A binder for this site on a response regulator from Flavobacterium faces a mixed chemical problem. The surface, largely helical with some loop, sets isoleucine, methionine and tyrosine side chains among asparagines, glutamates and a lysine. Burying the nonpolar groups is generally favorable, but polar groups buried alongside them need partners to replace the water they lose.

Target sequence: MKHLLIIDDDAVSVLILKKMLLNAGFLDNPMVFKNGNEAIIYLYNNHKSIEKYSIFLDINMPIMNGWEFLEEIESKINIENFSIYLLTSSTSEQDIVKSKNYKSIKKFISKPVAKEILHEIKEEFCKL

Starting nanobody (VHH) sequence: EVQLVESGGGLVQAGGSLRLSCVASGISISNGYVAWYRQPPGNERDWVATISRYGALYADSVKGRFTVSRDNAKNTLYLQMNSLEPEDTATYYCWDTDNDIWGQGTLVTVSS

Here is the predicted structure of the unmutated complex.
């Protein structure tokens, strides 16, 4: 089974991303979490190592930001079945370098998300 | 020896309140993810609430009635249960998510 998650506190950004995912051919309705803490608690309660998780993760969120989420998930859950697409309005070199420290990150993506990138991600998602 | 010990369960009338405790020994529960689960008679364990250093989250069925908290000095997790309903009848367990350790449970019975 394949799971599609969006972790982002901005309701407008989530709505836009949902529409773009649908237009790219994702038929699954993504689960949405408004911060990393909500997502972590869900994953602790429900994660199954034989299932696949594709996660669109915003960096800047209240309560638990995207970096803190990555630290938690990589330290506590087997990440081999995770594909994380990190979304940010920031393009700082420090963030790009930092992202390489996390094995679960498949792409570092600047907002607004290009539809070509979503088509690439759709192709990867179909192969899971 | 590492263990979690729940207490505070008992018989209470619908509409009443009860406070559960979970005392940790051999580990600290101050900054980790610690949760309450409950197992109704003849059913699977259901998630109730989780607390971490980032705050608390509750199942929809208990939101507004139950409050999870911690006392770091006593290394103890609490569950304050208000406006109890017969459907809240269950064995309540604490779970240290980080270390995957469960307590023995404490029985709560809510009479109508």

All structures and binding effects described here are computed, not measured. Residues are numbered sequentially along each chain, not by an antibody scheme. Each variant is built from, and compared with, the best design so far, which is initially the starting nanobody.

## Variant 1: Y33I and G55D

Putting Y33I and G55D into the binder sharply lowers predicted affinity. Beforehand, Y33 in CDR1 lies against target I40, I41 and Y44 and hydrogen-bonds to target N37, which G55 in CDR2 just grazes. The variant has no reliable pose. Either the lost ring or the added carboxylate could be responsible, and neither replacement is kept.

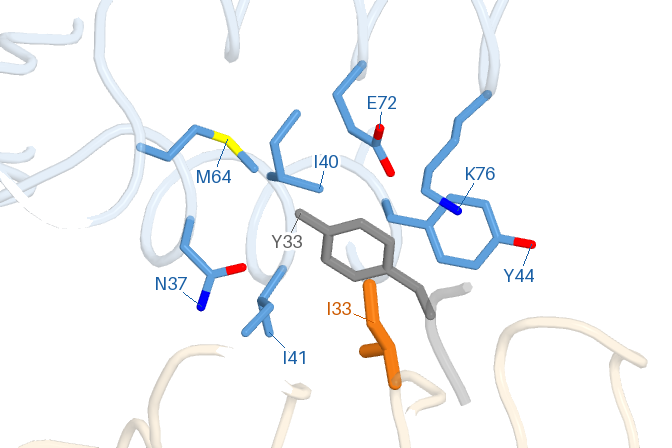
Y33I near target N37, I40, I41 and Y44, with the old side chain gray, the new one orange and target residues blue. Dashes in these pictures mark polar contacts in a single prediction; the text follows the consensus of the predictions, so the two can differ.

## Variant 2: Y54R

Predicted binding deteriorates greatly after Y54R. The CDR2 tyrosine rests on target N37, I63, M64 and E68, whereas the arginine variant cannot be placed with confidence. A flexible, charged chain is probably a poor substitute for a flat ring over isoleucine and methionine, even with a glutamate nearby.

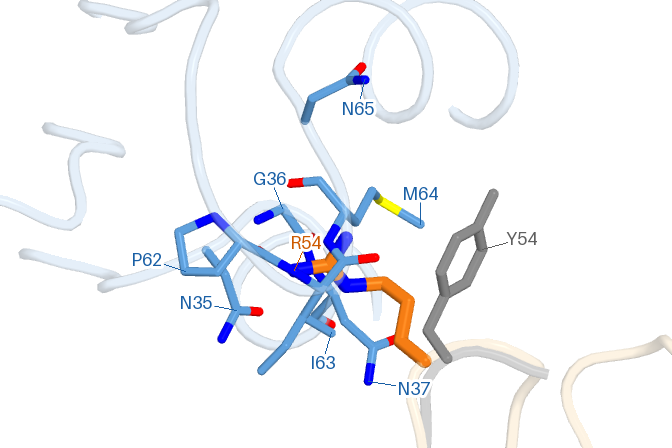
Y54R laid onto the earlier pose, near target N37, I63 and M64.

## Variant 3: S52Q

Carrying S52Q, the binder is expected to attach far less firmly. S52 in CDR2 hydrogen-bonds to target N37, and no dependable complex emerges with glutamine. Glutamine can also form hydrogen bonds, so the likely difficulty is fitting its greater bulk.

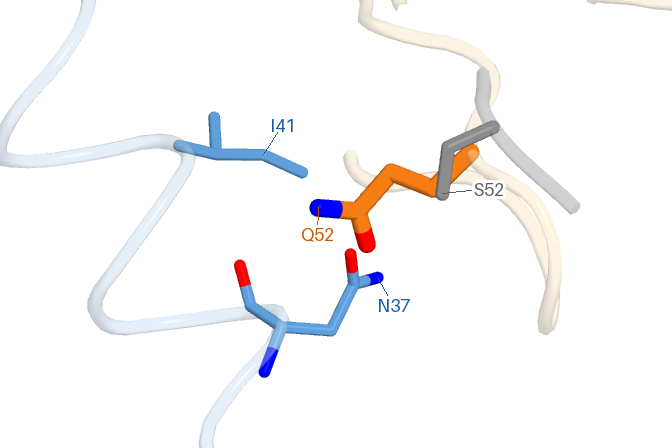
S52Q laid onto the earlier pose, near target N37 and I41.

## Variant 4: G55Y

G55Y is likely a major setback for binding. The glycine only brushes target N37, and with tyrosine the binding pose becomes uncertain. CDR2 may need glycine's backbone freedom here, or may lack room for a side chain.

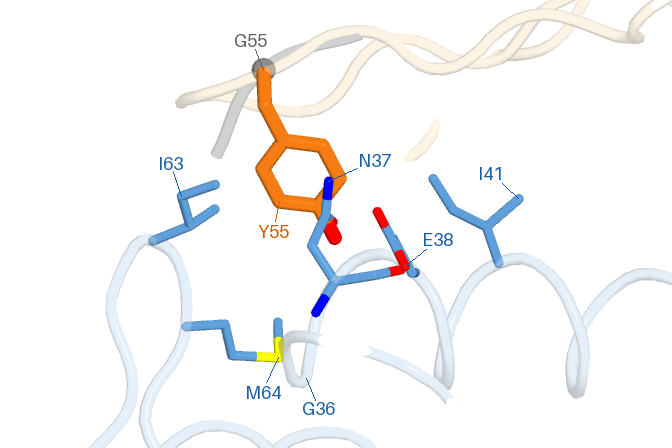
G55Y laid onto the earlier pose, near target N37, E38 and I63.

## Variant 5: D98L

With D98L in the binder, predicted affinity rises. The CDR3 aspartate forms a salt bridge with target K76. Leucine gives this up but stays against K76 and also reaches target Y44. Covering the ring and the lysine's hydrocarbon stem plausibly outweighs an ion pair that competes with water.

Elsewhere, binder Y33 switches its hydrogen bond from target N37 to E72, and binder W95 meets target N45. In the binder's framework, Y37 loses its hydrogen bond to target N45 and W47 leaves target I41. D98L is carried forward.

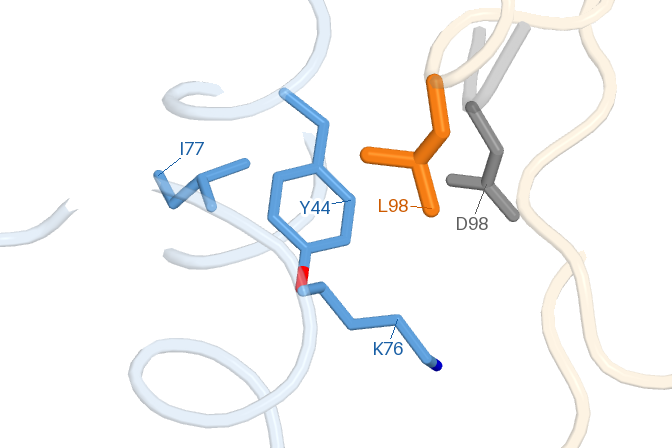
D98L, with the old binder laid onto the new pose, near target Y44, K76 and I77.

## Variant 6: T50N and L57F

Modelled binding worsens steeply after T50N and L57F. Both original CDR2 residues touch target I41, with L57 also touching target E38, but the variant yields no trustworthy pose. An amide may suit the isoleucine poorly, or the ring may crowd it; the two effects cannot be separated.

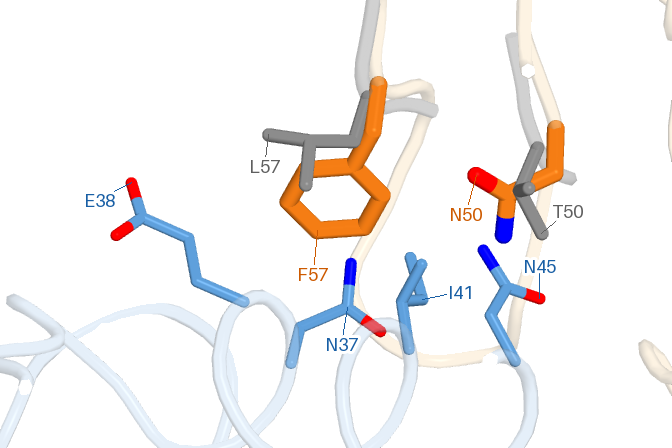
T50N and L57F laid onto the earlier pose, near target E38 and I41.

## Variant 7: Y54Q

Bearing Y54Q, the binder is predicted to hold the target much more weakly. Y54 now spans target N37, I63, M64, E68 and E72, and glutamine leaves the complex unresolved. A neutral replacement fares badly just as arginine does, which suggests that losing the ring is the problem.

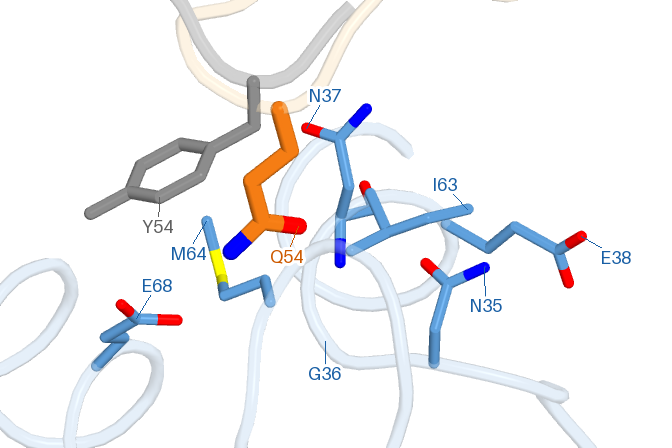
Y54Q laid onto the earlier pose, near target N37, I63, M64 and E68.

## Variant 8: T97I

T97I is predicted to be a large step backward. T97 in CDR3 only skims target Y44 and N45. Isoleucine settles against Y44, while binder W95 loses contact with target N45. These modest shifts do not explain so large a decline.

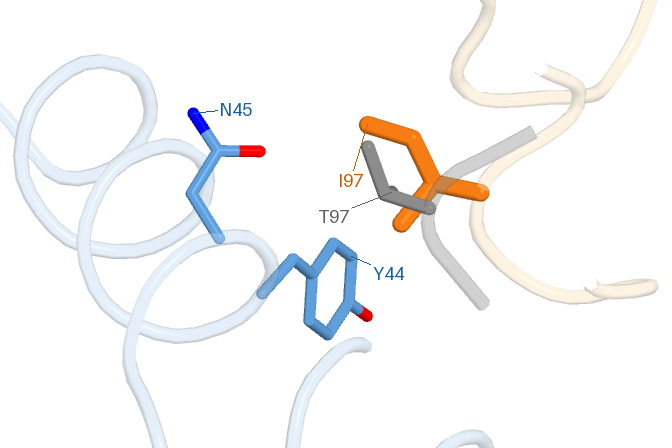
T97I beside target Y44 and N45.

## Variant 9: Y33F and L57V

When Y33F and L57V enter the binder, computed affinity increases. F33 keeps the ring's contacts with target I40, I41, Y44 and E72 but cannot hydrogen-bond to E72. V57, like leucine, touches target E38 and I41. Binder Y37 regains its hydrogen bond to target N45, and binder W47 meets target I41 and N45, while binder W95 leaves N45.

The shorter valine may let the framework sit closer, though this variant alone cannot apportion credit. Both replacements are carried forward.

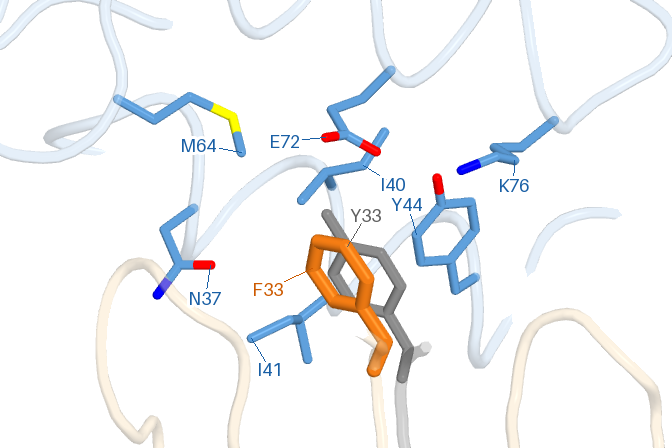
Y33F among target I40, I41, Y44 and E72.

## Variant 10: S30A

Predicted binding remains comparable after S30A. Neither serine nor alanine at this CDR1 position makes lasting contact with the target, so the hydroxyl appears dispensable. The replacement is not adopted.

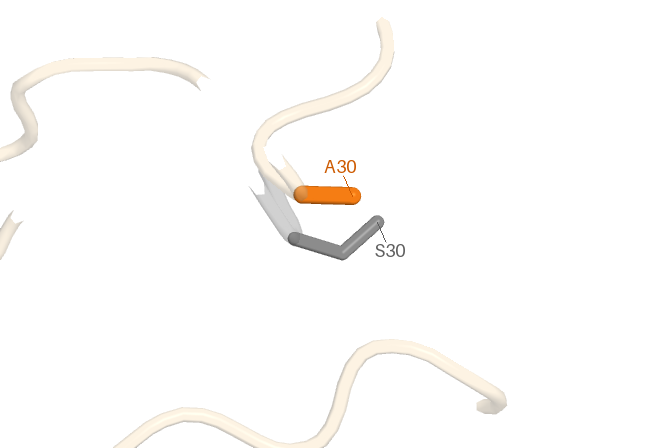
S30A, with no target residue close enough to be drawn.

## Variant 11: F33W

Carrying F33W, the binder is expected to attach less firmly. Tryptophan retains target I40, I41 and Y44 but trades E72 for K76. Binder W95 replaces binder L98 against target Y44, and binder W47 loses target N45. The larger ring seems to preserve the central packing while disturbing its neighbors. F33 stays.

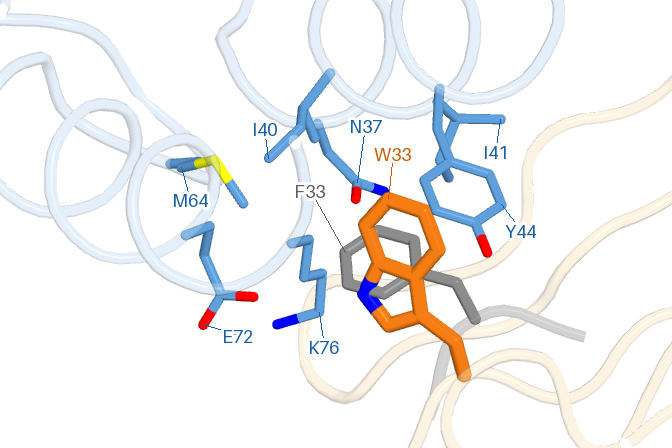
F33W among target I40, I41, Y44, E72 and K76.

## Variant 12: S52T

S52T is likely a severe setback for affinity. Threonine preserves the hydrogen bond to target N37 and adds contact with target I41, but binder F33 loses target I41 and E72 and meets K76 instead. The extra methyl group may displace that ring. Together with S52Q, this suggests very little spare room.

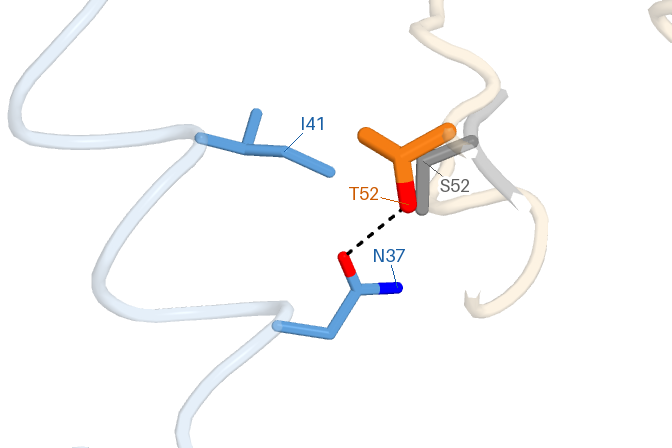
S52T beside target N37 and I41.

## Variant 13: Y54T and G55Y

Introducing Y54T and G55Y makes predicted affinity fall steeply. Before the change, Y54 covers target N37, I63, M64 and E68, and the G55 backbone hydrogen-bonds to target N37. Afterward, no credible pose is found. Both positions are already sensitive to single replacements, so either could account for the loss.

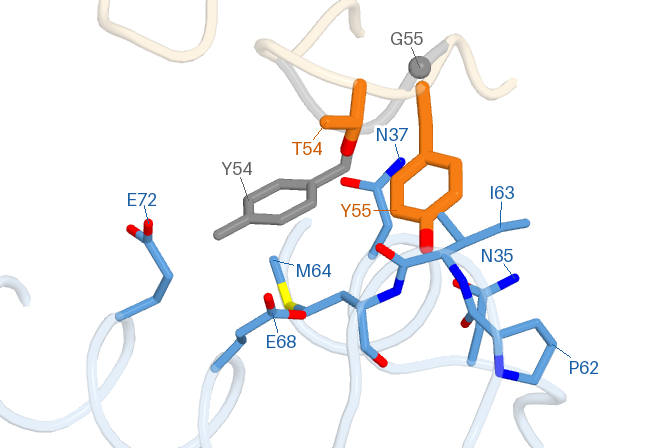
Y54T and G55Y laid onto the earlier pose, near target N37, I63, M64 and E68.

## Variant 14: G55D

Computed binding deteriorates greatly after G55D. Aspartate keeps glycine's backbone hydrogen bond to target N37, so the contacts do not explain the result. Backbone strain or crowding would fit both this replacement and G55Y.

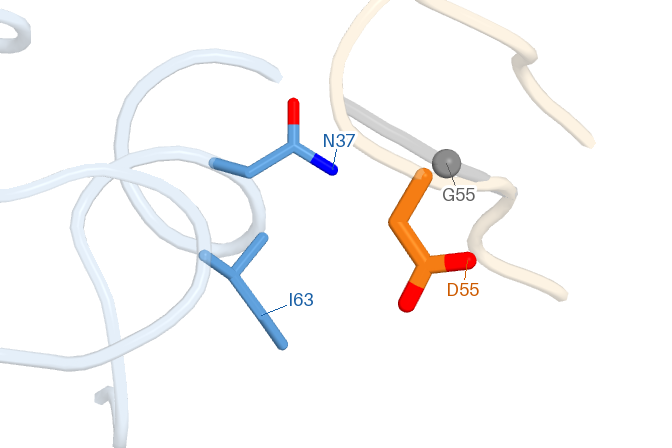
G55D beside target N37 and I63.

## Variant 15: G55M and V57P

With G55M and V57P, the binder is predicted to attach far more loosely. The G55 backbone bond to target N37 and the V57 contacts with target E38 and I41 give way to an undetermined pose. Losing glycine may suffice, although proline could also distort CDR2.

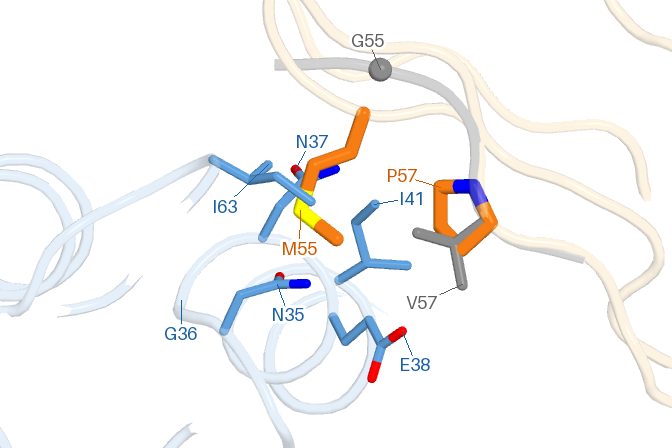
G55M and V57P laid onto the earlier pose, near target N37, E38 and I41.

## Variant 16: F33Y

F33Y is likely an improvement in binding. The ring still lies on target I40, I41 and Y44, and the restored hydroxyl hydrogen-bonds to target E72, plausibly satisfying a carboxylate that phenylalanine only touches. Binder W95 regains target N45, while binder Y37 and W47 lose it.

This becomes the best design so far. It differs from variant 5 only by L57V, so the predicted gain in variant 9 is attributable to the valine.

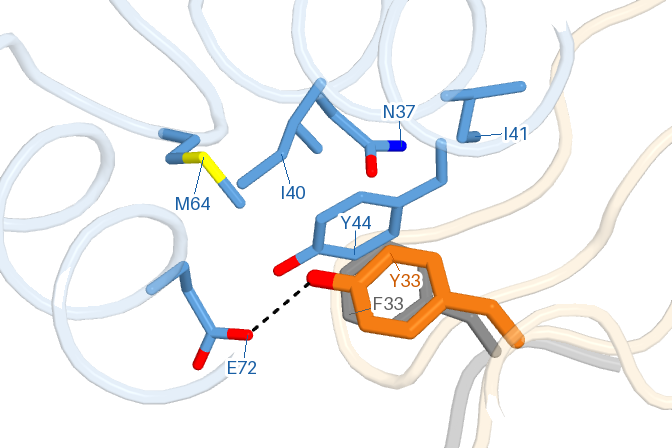
F33Y among target I40, I41, Y44 and E72.

## Variant 17: Y33N

Putting Y33N into the binder greatly reduces predicted affinity. Asparagine only grazes target Y44, giving up target I40, I41 and the hydrogen bond to E72. Binder L98 also loses target Y44. A short polar side chain apparently cannot cover this nonpolar patch.

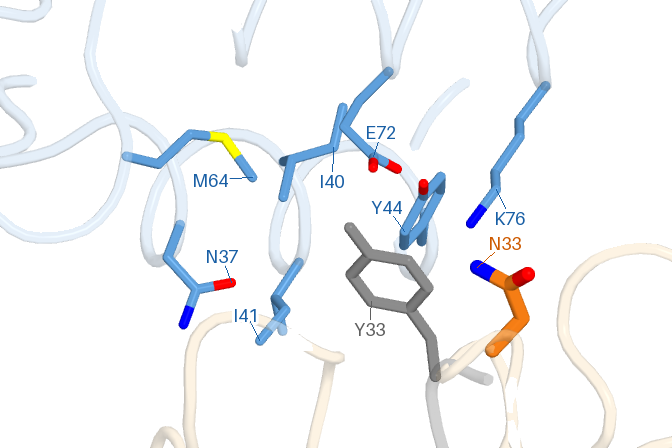
Y33N near target I40, I41, Y44 and E72.

## Variant 18: W95N

Modelled binding is about unchanged after W95N. The CDR3 tryptophan touches target N45, whereas asparagine makes no persistent target contact. That contact, which comes and goes between variants, seems to contribute little. W95 is retained.

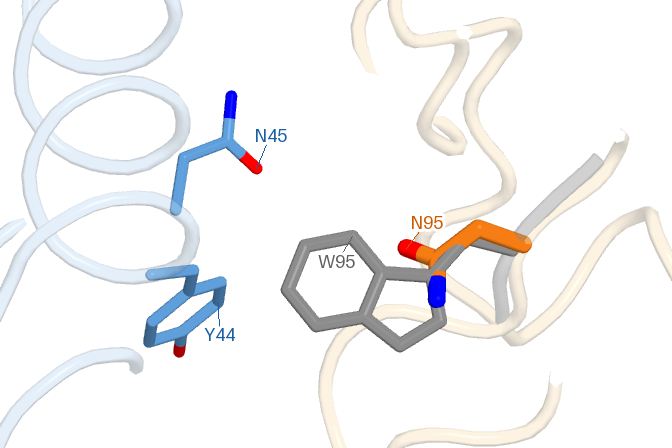
W95N near target Y44 and N45.

## What the predictions favor

The best design overall is variant 16, which differs from the start by L57V and D98L. It has a confidently modelled interface and is predicted to bind far better than the starting nanobody.

Final sequence: EVQLVESGGGLVQAGGSLRLSCVASGISISNGYVAWYRQPPGNERDWVATISRYGAVYADSVKGRFTVSRDNAKNTLYLQMNSLEPEDTATYYCWDTLNDIWGQGTLVTVSS

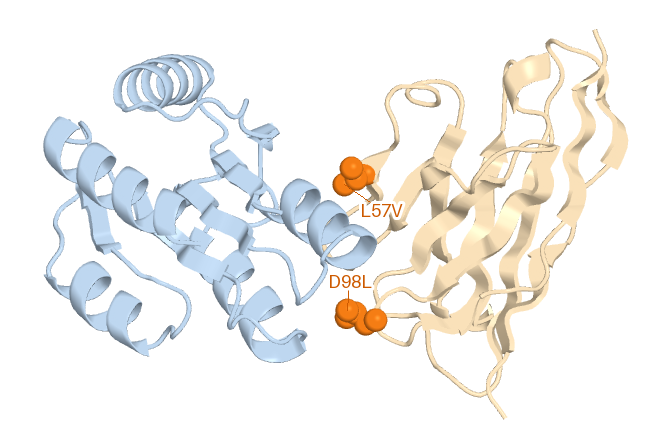
The final complex, with the target pale blue, the binder pale orange and the side chains of L57V and D98L as orange spheres.

The predictions favor two binder tyrosines at the heart of the interface. Y33 covers target I40, I41 and Y44 while hydrogen-bonding to E72, and Y54 covers target I63, M64 and their polar neighbors. Target N37 is best met by the small binder residues S52 and G55. At the flanks, moderate aliphatic side chains are preferred: binder V57 against target E38 and I41, and binder L98, in place of a salt bridge, against target Y44 and K76.

Binder W47 and T50 also touch target I41, and binder R53 forms a salt bridge with target E72, but none is tested alone. Binder positions 30 and 95 tolerate the replacements tried. The changes to avoid in the binder are removing either aromatic ring, enlarging position 33 to tryptophan, adding bulk at 52 or 55, and placing isoleucine at 97.